Student: A tyrosine flanked by prolines and a valine stands out in a loop at this site on the target, an N-acetyltransferase domain-containing protein. The binder is a 63-residue minibinder.

The target sequence is: MSLQIVEIHPDHKETFLNLYNLYLYELSAYTGEDIQPDGTFDVSSTHLYMERNELHPYFITYDDKLAGFILICSPPYVPSGIDYSIQELFVLKKYRGKNLASEAVSTVLNRFPGSYSVEQLKNNIAAVRFWKKYYKEQKIDFLEREDSIELEGLPGTYAMLSQTFVFSKK

The starting binder is: ESEILKLFKEKNPRGVVRAMEFLDELKELNPSKEEIEEVKEYIKEHYGDRADEYLNVLEAVFG

Co-folded model of the target and the binder:
Amino acid sequence: MSLQIVEIHPDHKETFLNLYNLYLYELSAYTGEDIQPDGTFDVSSTHLYMERNELHPYFITYDDKLAGFILICSPPYVPSGIDYSIQELFVLKKYRGKNLASEAVSTVLNRFPGSYSVEQLKNNIAAVRFWKKYYKEQKIDFLEREDSIELEGLPGTYAMLSQTFVFSKK
Amino acid sequence: ESEILKLFKEKNPRGVVRAMEFLDELKELNPSKEEIEEVKEYIKEHYGDRADEYLNVLEAVFG
Repeated sequence: MSLQIVEIHPDHKETFLNLYNLYLYELSAYTGEDIQPDGTFDVSSTHLYMERNELHPYFITYDDKLAGFILICSPPYVPSGIDYSIQELFVLKKYRGKNLASEAVSTVLNRFPGSYSVEQLKNNIAAVRFWKKYYKEQKIDFLEREDSIELEGLPGTYAMLSQTFVFSKK
Repeated sequence: ESEILKLFKEKNPRGVVRAMEFLDELKELNPSKEEIEEVKEYIKEHYGDRADEYLNVLEAVFG
């Protein structure tokens, strides 16, 4: 029984869009993004993951079953001097509590060693706690910044945490 | 302010991938260099530490 990260190809587009919609639903608790009249969230930008070499989409599988996705970006989608970002990370609720997110991140870092930038909405406590635990357990030194962002269609500003770190493969 | 900047502010794309998609759409409107610079200055003034990554995406779209 094992976790794999499997590259998402264009023939998997419908599967990816369905998972991405579930992810946006969960995020909407923190972003306030409204569902569209057809009952879906706006997944339109995800076509870029199928078209751009600098966007690196992977399914997460556990015992050959679909468990989520991890989406990595490289330049120009990252800050200057940064090699990668883990842009999105989603594990289906059924598969939570099995360390799959942590295993997926470690798989990515070993496959793509370099400098990283990672962000969370501060009000998304589960994501913030996940990353802080991950850095502590893996003994990763990081620099943290806090910024304020505006969210599309919502009044006011939201706190965003970001961490930068360097990962060197042993 | 220009219509290009108005459209960008109204869209307010969250995240660099959504920003890339929207900037590709704005490119179809053939914005002038001055209009593109106006968007750059807006990002510099309002995006704080996040500005760098959005400016990198804007540069990739418009040169």

How do they meet?

Tutor: That residue is the target's Tyr77, and binder helices 2 and 4 both rest against it. All structures and binding effects here come from computation rather than experiment. Each step mutates the incumbent, the best design so far, and is compared with it.

Student: What does Glu21Lys/Glu28Lys do, in binder helix 2?

Tutor: The pair is predicted to weaken binding. Glu21 hydrogen-bonds to the target's Ser44 and lies against Ser45 and His47, while Glu28 has no lasting contact. The mutant cannot be placed reliably on the target, and neither charge reversal can be blamed alone.

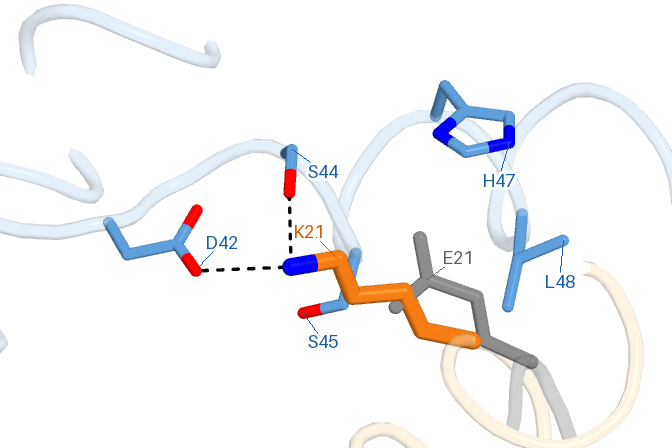
Glu21Lys is shown with the old side chain in gray, the new one in orange, and target residues including Ser44, Ser45 and His47 in blue. Here and below, any dashes link polar atoms that lie close in one sampled model; the text goes by what most predictions agree on, which may be fewer bonds.

Student: What about Asp52Ser, in helix 4?

Tutor: Predicted binding weakens. Asp52 hydrogen-bonds to both the backbone and side chain of the target's Ser80. A shorter, uncharged serine may not manage that, though the mutant's placement is too uncertain to tell.

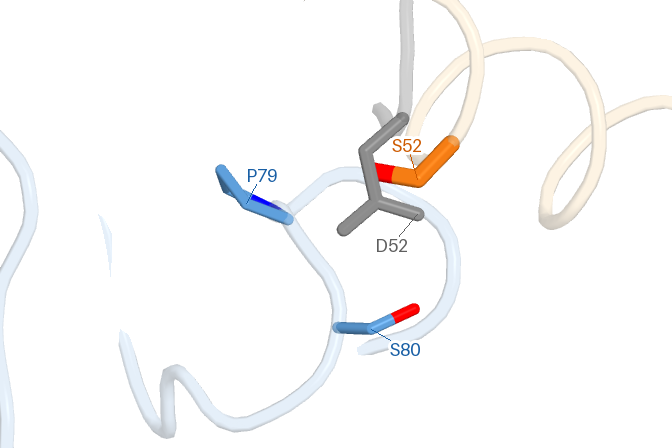
Asp52Ser appears beside target Pro79 and Ser80.

Student: And Glu53Lys, next door?

Tutor: This is predicted to strengthen binding greatly, and it gives a new incumbent. Both side chains lie against the target's Val78 and Pro79, but glutamate puts a negative charge near target Glu119, whereas lysine forms a salt bridge with it. Turning repulsion into attraction probably explains the gain.

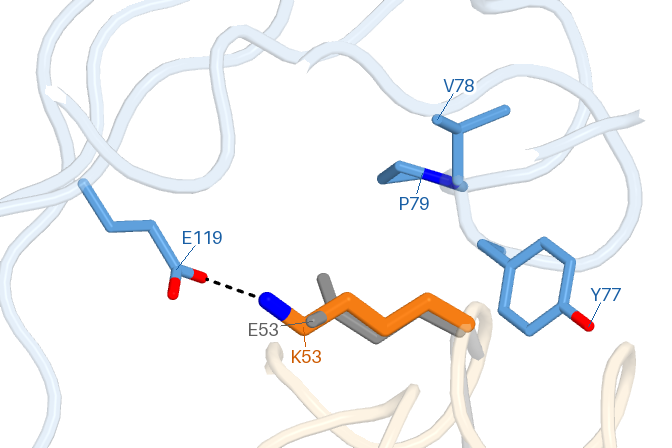
Glu53Lys is shown with target Val78, Pro79 and Glu119.

Student: How does Asp52Pro fare?

Tutor: Binding is expected to weaken sharply. The hydrogen bonds to target Ser80 disappear, and proline finds no stable contact in their place. Its side chain cannot hydrogen-bond, and its ring may also strain this part of helix 4.

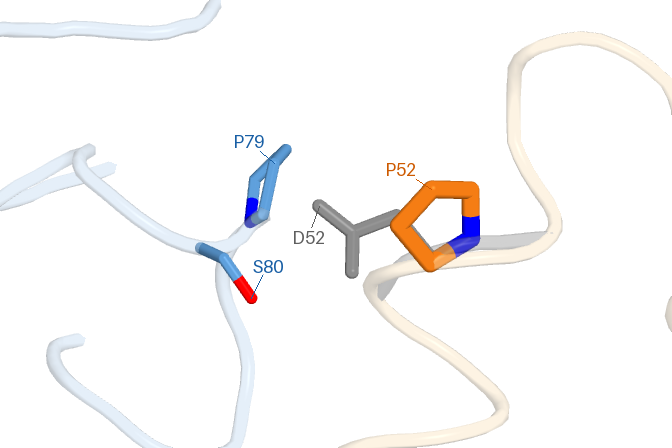
Target Pro79 and Ser80 are drawn next to Asp52Pro.

Student: What happens with Lys11Met, in helix 1?

Tutor: The mutation weakens predicted binding. Lysine forms a salt bridge with the target's Glu152, which methionine only grazes. The side chains are similar in length, so losing the charge is the likely cause, although binder Arg14 also shifts its contacts.

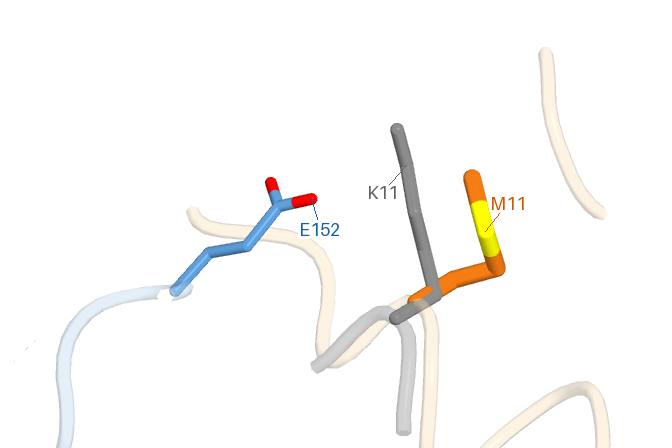
Lys11Met is shown near target Glu152.

Student: And Phe22Val/Asp49Gly, in helix 2 and the loop before helix 4?

Tutor: Together they are predicted to strengthen binding, so both join the incumbent. Position 22 has no persistent target contact before or after, and position 49 keeps its backbone hydrogen bond to target Asp147. Binder Arg50 gains a salt bridge to target Glu119, while binder Glu21 loses a hydrogen bond to target His47. A flexible, uncharged glycine might help Arg50 settle among the target's acids, but this step cannot separate the two mutations.

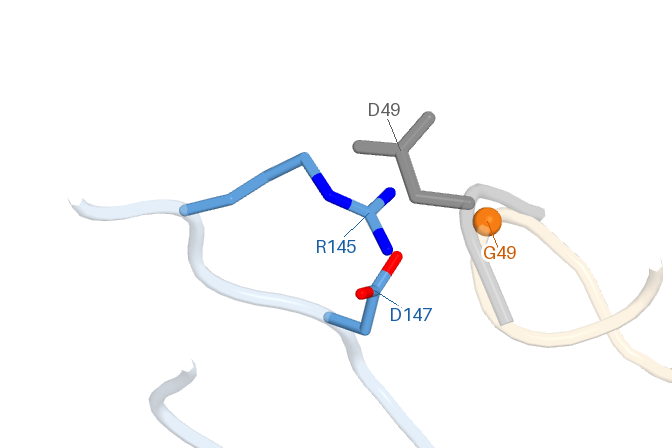
Asp49Gly appears with target Arg145 and Asp147.

Student: What does Glu10Gln do, in helix 1?

Tutor: Predicted binding is essentially unchanged, and the incumbent stays. Neither residue holds a contact with the target, so this charge seems to matter little.

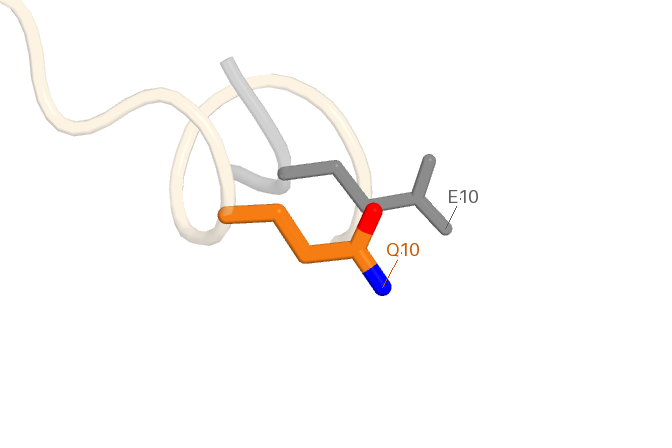
Glu10Gln is shown with no target residue close enough to draw.

Student: How about Met20Val, in helix 2?

Tutor: Weaker binding is predicted. Both residues touch the target's Leu48 and Tyr77, so the contacts alone do not explain it. Perhaps long, flexible methionine fills this hydrophobic patch better than valine, which is also less at home in a helix.

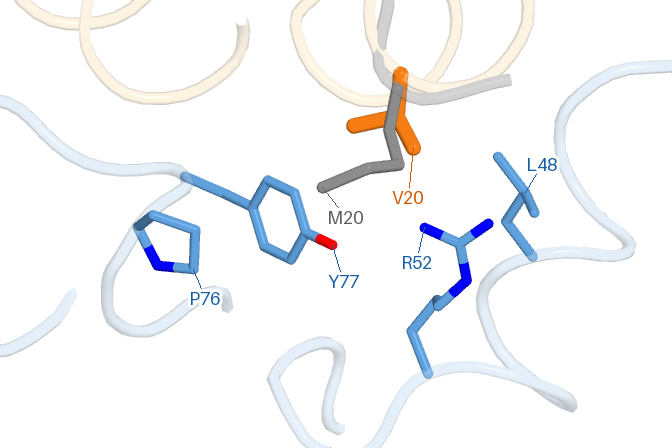
Met20Val is shown among target Leu48, Arg52, Pro76 and Tyr77.

Student: What comes of Lys53Glu?

Tutor: The reversal is predicted to weaken binding. Contact with target Val78 and Pro79 survives, but the salt bridge to Glu119 gives way to two neighboring negative charges. That supports the idea that charge matters here.

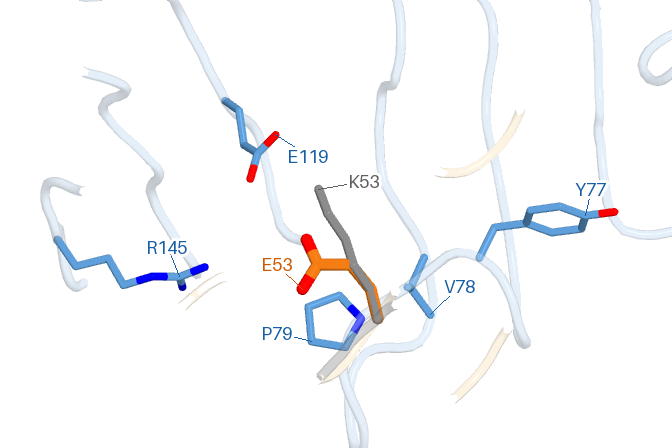
Lys53Glu appears with target Val78, Pro79, Glu119 and Arg145.

Student: And Asn56Phe, in helix 4?

Tutor: Modelled binding weakens greatly. Asparagine rests on the target's Pro76 and hydrogen-bonds to the Val78 backbone and to Ser80. Phenylalanine touches Pro75, Pro76 and Ser80 but can make neither bond. Binder Asp52, Lys53 and Val57 also lose contacts with this loop, suggesting that the bulky ring disturbs its neighbors' fit.

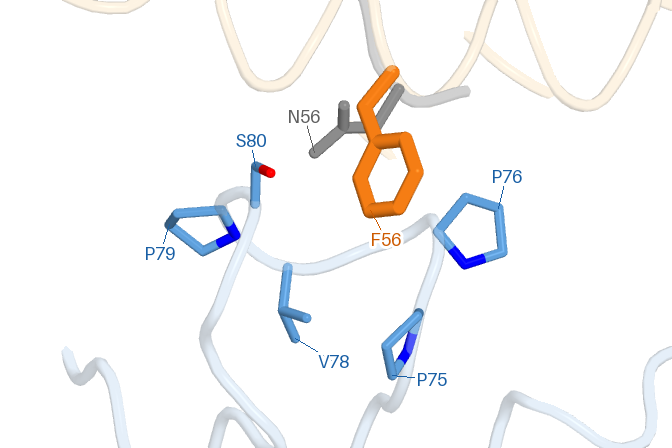
Asn56Phe is shown against target Pro75, Pro76, Val78 and Ser80.

Student: What about Arg14Asn, in the loop after helix 1?

Tutor: It makes little difference to predicted binding and is not kept. Arginine lies against target Leu151 and Glu152, while asparagine retains only Leu151. The long, charged side chain appears dispensable in this incumbent.

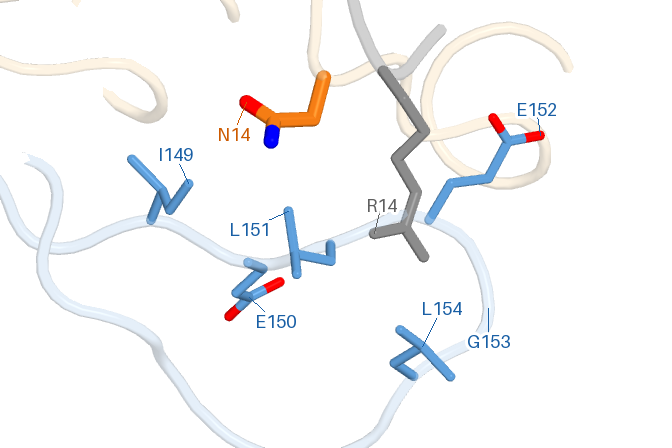
Arg14Asn is drawn beside the target stretch from Ile149 to Leu154.

Student: How does Lys53His compare?

Tutor: It is predicted to weaken binding markedly. Histidine still meets target Val78 and Pro79 but makes no salt bridge to Glu119, plausibly because it is shorter and mostly neutral. The contacts do not explain why this loss exceeds the one with glutamate.

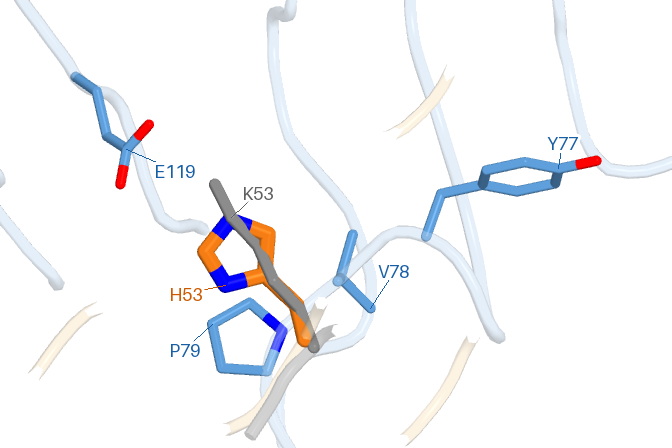
Lys53His is shown with target Tyr77, Val78, Pro79 and Glu119.

Student: What follows from Glu21Tyr/Val57Ala, in helices 2 and 4?

Tutor: Much weaker binding is expected. Tyrosine keeps glutamate's contacts with target Ser45 and His47 and adds Ser44, while alanine, like valine, touches target Tyr77. The larger residue might crowd the target's helix, or the smaller might cover Tyr77 less well. With both changed together, the cause remains open.

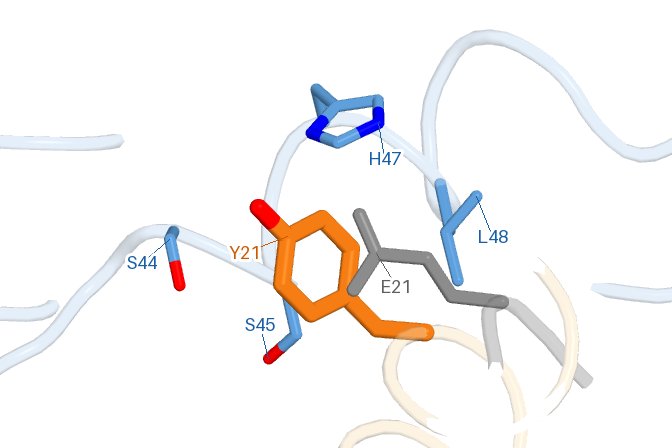
Glu21Tyr appears beside target Ser44, Ser45, His47 and Leu48.

Student: And Asp24Glu, in helix 2?

Tutor: Predicted binding strengthens, and this design becomes the incumbent. Either acid forms a salt bridge with the target's Arg52. Elsewhere, binder Val17 gains contact with target Tyr77, and binder Arg14 pairs with target Glu33. Glutamate's extra methylene may preserve the bridge while letting the helix sit more comfortably.

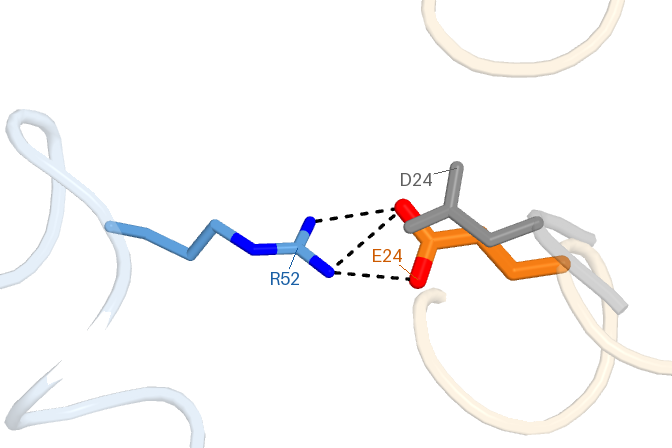
Asp24Glu is shown with target Arg52.

Student: What does Lys53Ile do?

Tutor: Binding is predicted to weaken. Isoleucine keeps the contacts with target Val78 and Pro79 but cannot pair with Glu119, and binder Gly49 and Arg50 lose their hold on target Asp147. Hydrophobic contact apparently replaces only part of what lysine supplies.

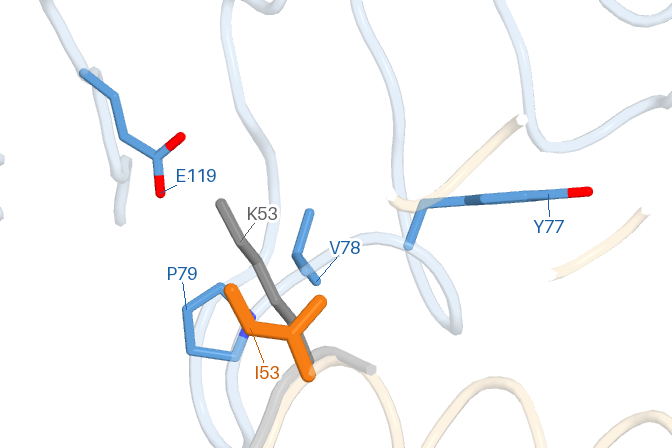
Target Val78, Pro79 and Glu119 are drawn around Lys53Ile.

Student: How about Glu21Asn?

Tutor: Computed binding stays about level, so the incumbent keeps glutamate. Both residues touch target Ser45, while binder Arg18 takes over from Arg14 in pairing with target Glu33. Position 21 does not seem to need a negative charge.

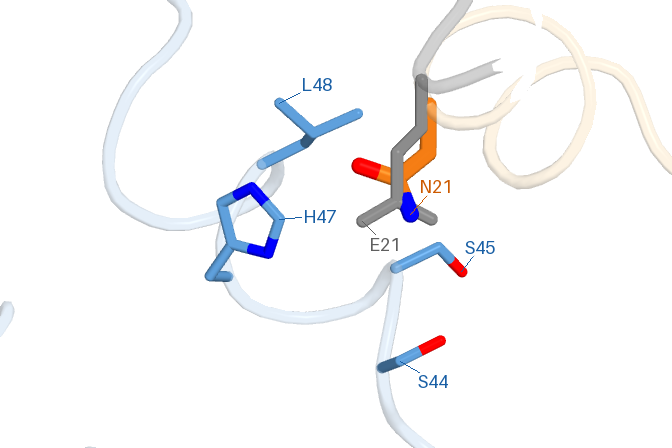
Glu21Asn is shown near target Ser44, Ser45 and His47.

Student: What happens with Val16Tyr, in helix 2?

Tutor: That is predicted to weaken binding substantially. Valine sits against the target's Tyr77, whereas the new tyrosine only brushes Tyr77 and Glu119. Binder Gly49 and Arg50 also lose contact with target Asp147. The ring is probably too large for the space.

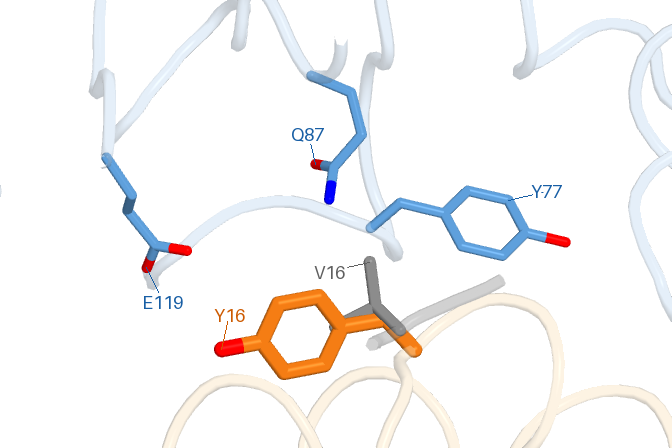
Val16Tyr appears with target Tyr77, Gln87 and Glu119.

Student: And Lys11Val?

Tutor: Predicted binding hardly moves, and the incumbent stands. In this design lysine only skims target Glu152, as does valine. Methionine replaces a salt-bridging lysine in the earlier step, but here there is no bridge to lose, which may explain the difference.

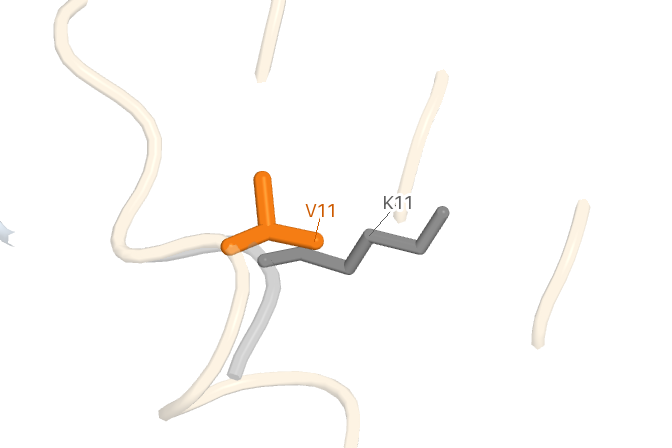
Lys11Val is shown without any target residue near enough to draw.

Student: Which design is best overall?

Tutor: The one carrying Phe22Val/Asp24Glu/Asp49Gly/Glu53Lys. It is predicted to bind far more strongly than the start, and its interface is modelled with confidence.

Its sequence is: ESEILKLFKEKNPRGVVRAMEVLEELKELNPSKEEIEEVKEYIKEHYGGRADKYLNVLEAVFG

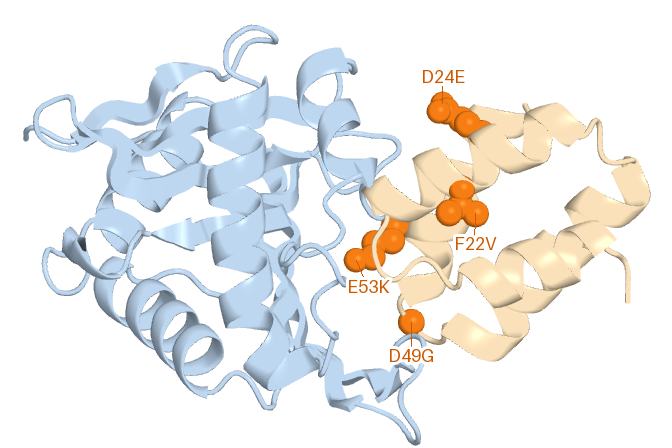
The whole final complex shows the target in pale blue, the binder in pale orange, and side chains that differ from the start as orange spheres.

Student: So what does this target want from a binder?

Tutor: The predictions favor a close hydrophobic fit around target Tyr77 and Leu48, supplied by binder Val16, Val17, Met20 and Val57. Position 16 prefers compact valine to tyrosine, and position 20 prefers long methionine to valine. Along the target loop from Pro76 to Ser80, they favor small hydrogen-bonding side chains, specifically binder Asp52 and Asn56.

They also favor complementary charges: lysine at 53 facing target Glu119, and glutamate over aspartate at 24 facing target Arg52. Binder Arg50 adds its own bridge to Glu119, while Val22 and Gly49 are supported only as a pair. Binder positions 10, 14 and 21 each tolerate a neutral amide, and Lys11 seems to matter when it bridges to target Glu152.

The changes to avoid, by these predictions, are an acidic or neutral residue at 53, serine or proline at 52, and bulky aromatic rings at 16 or 56.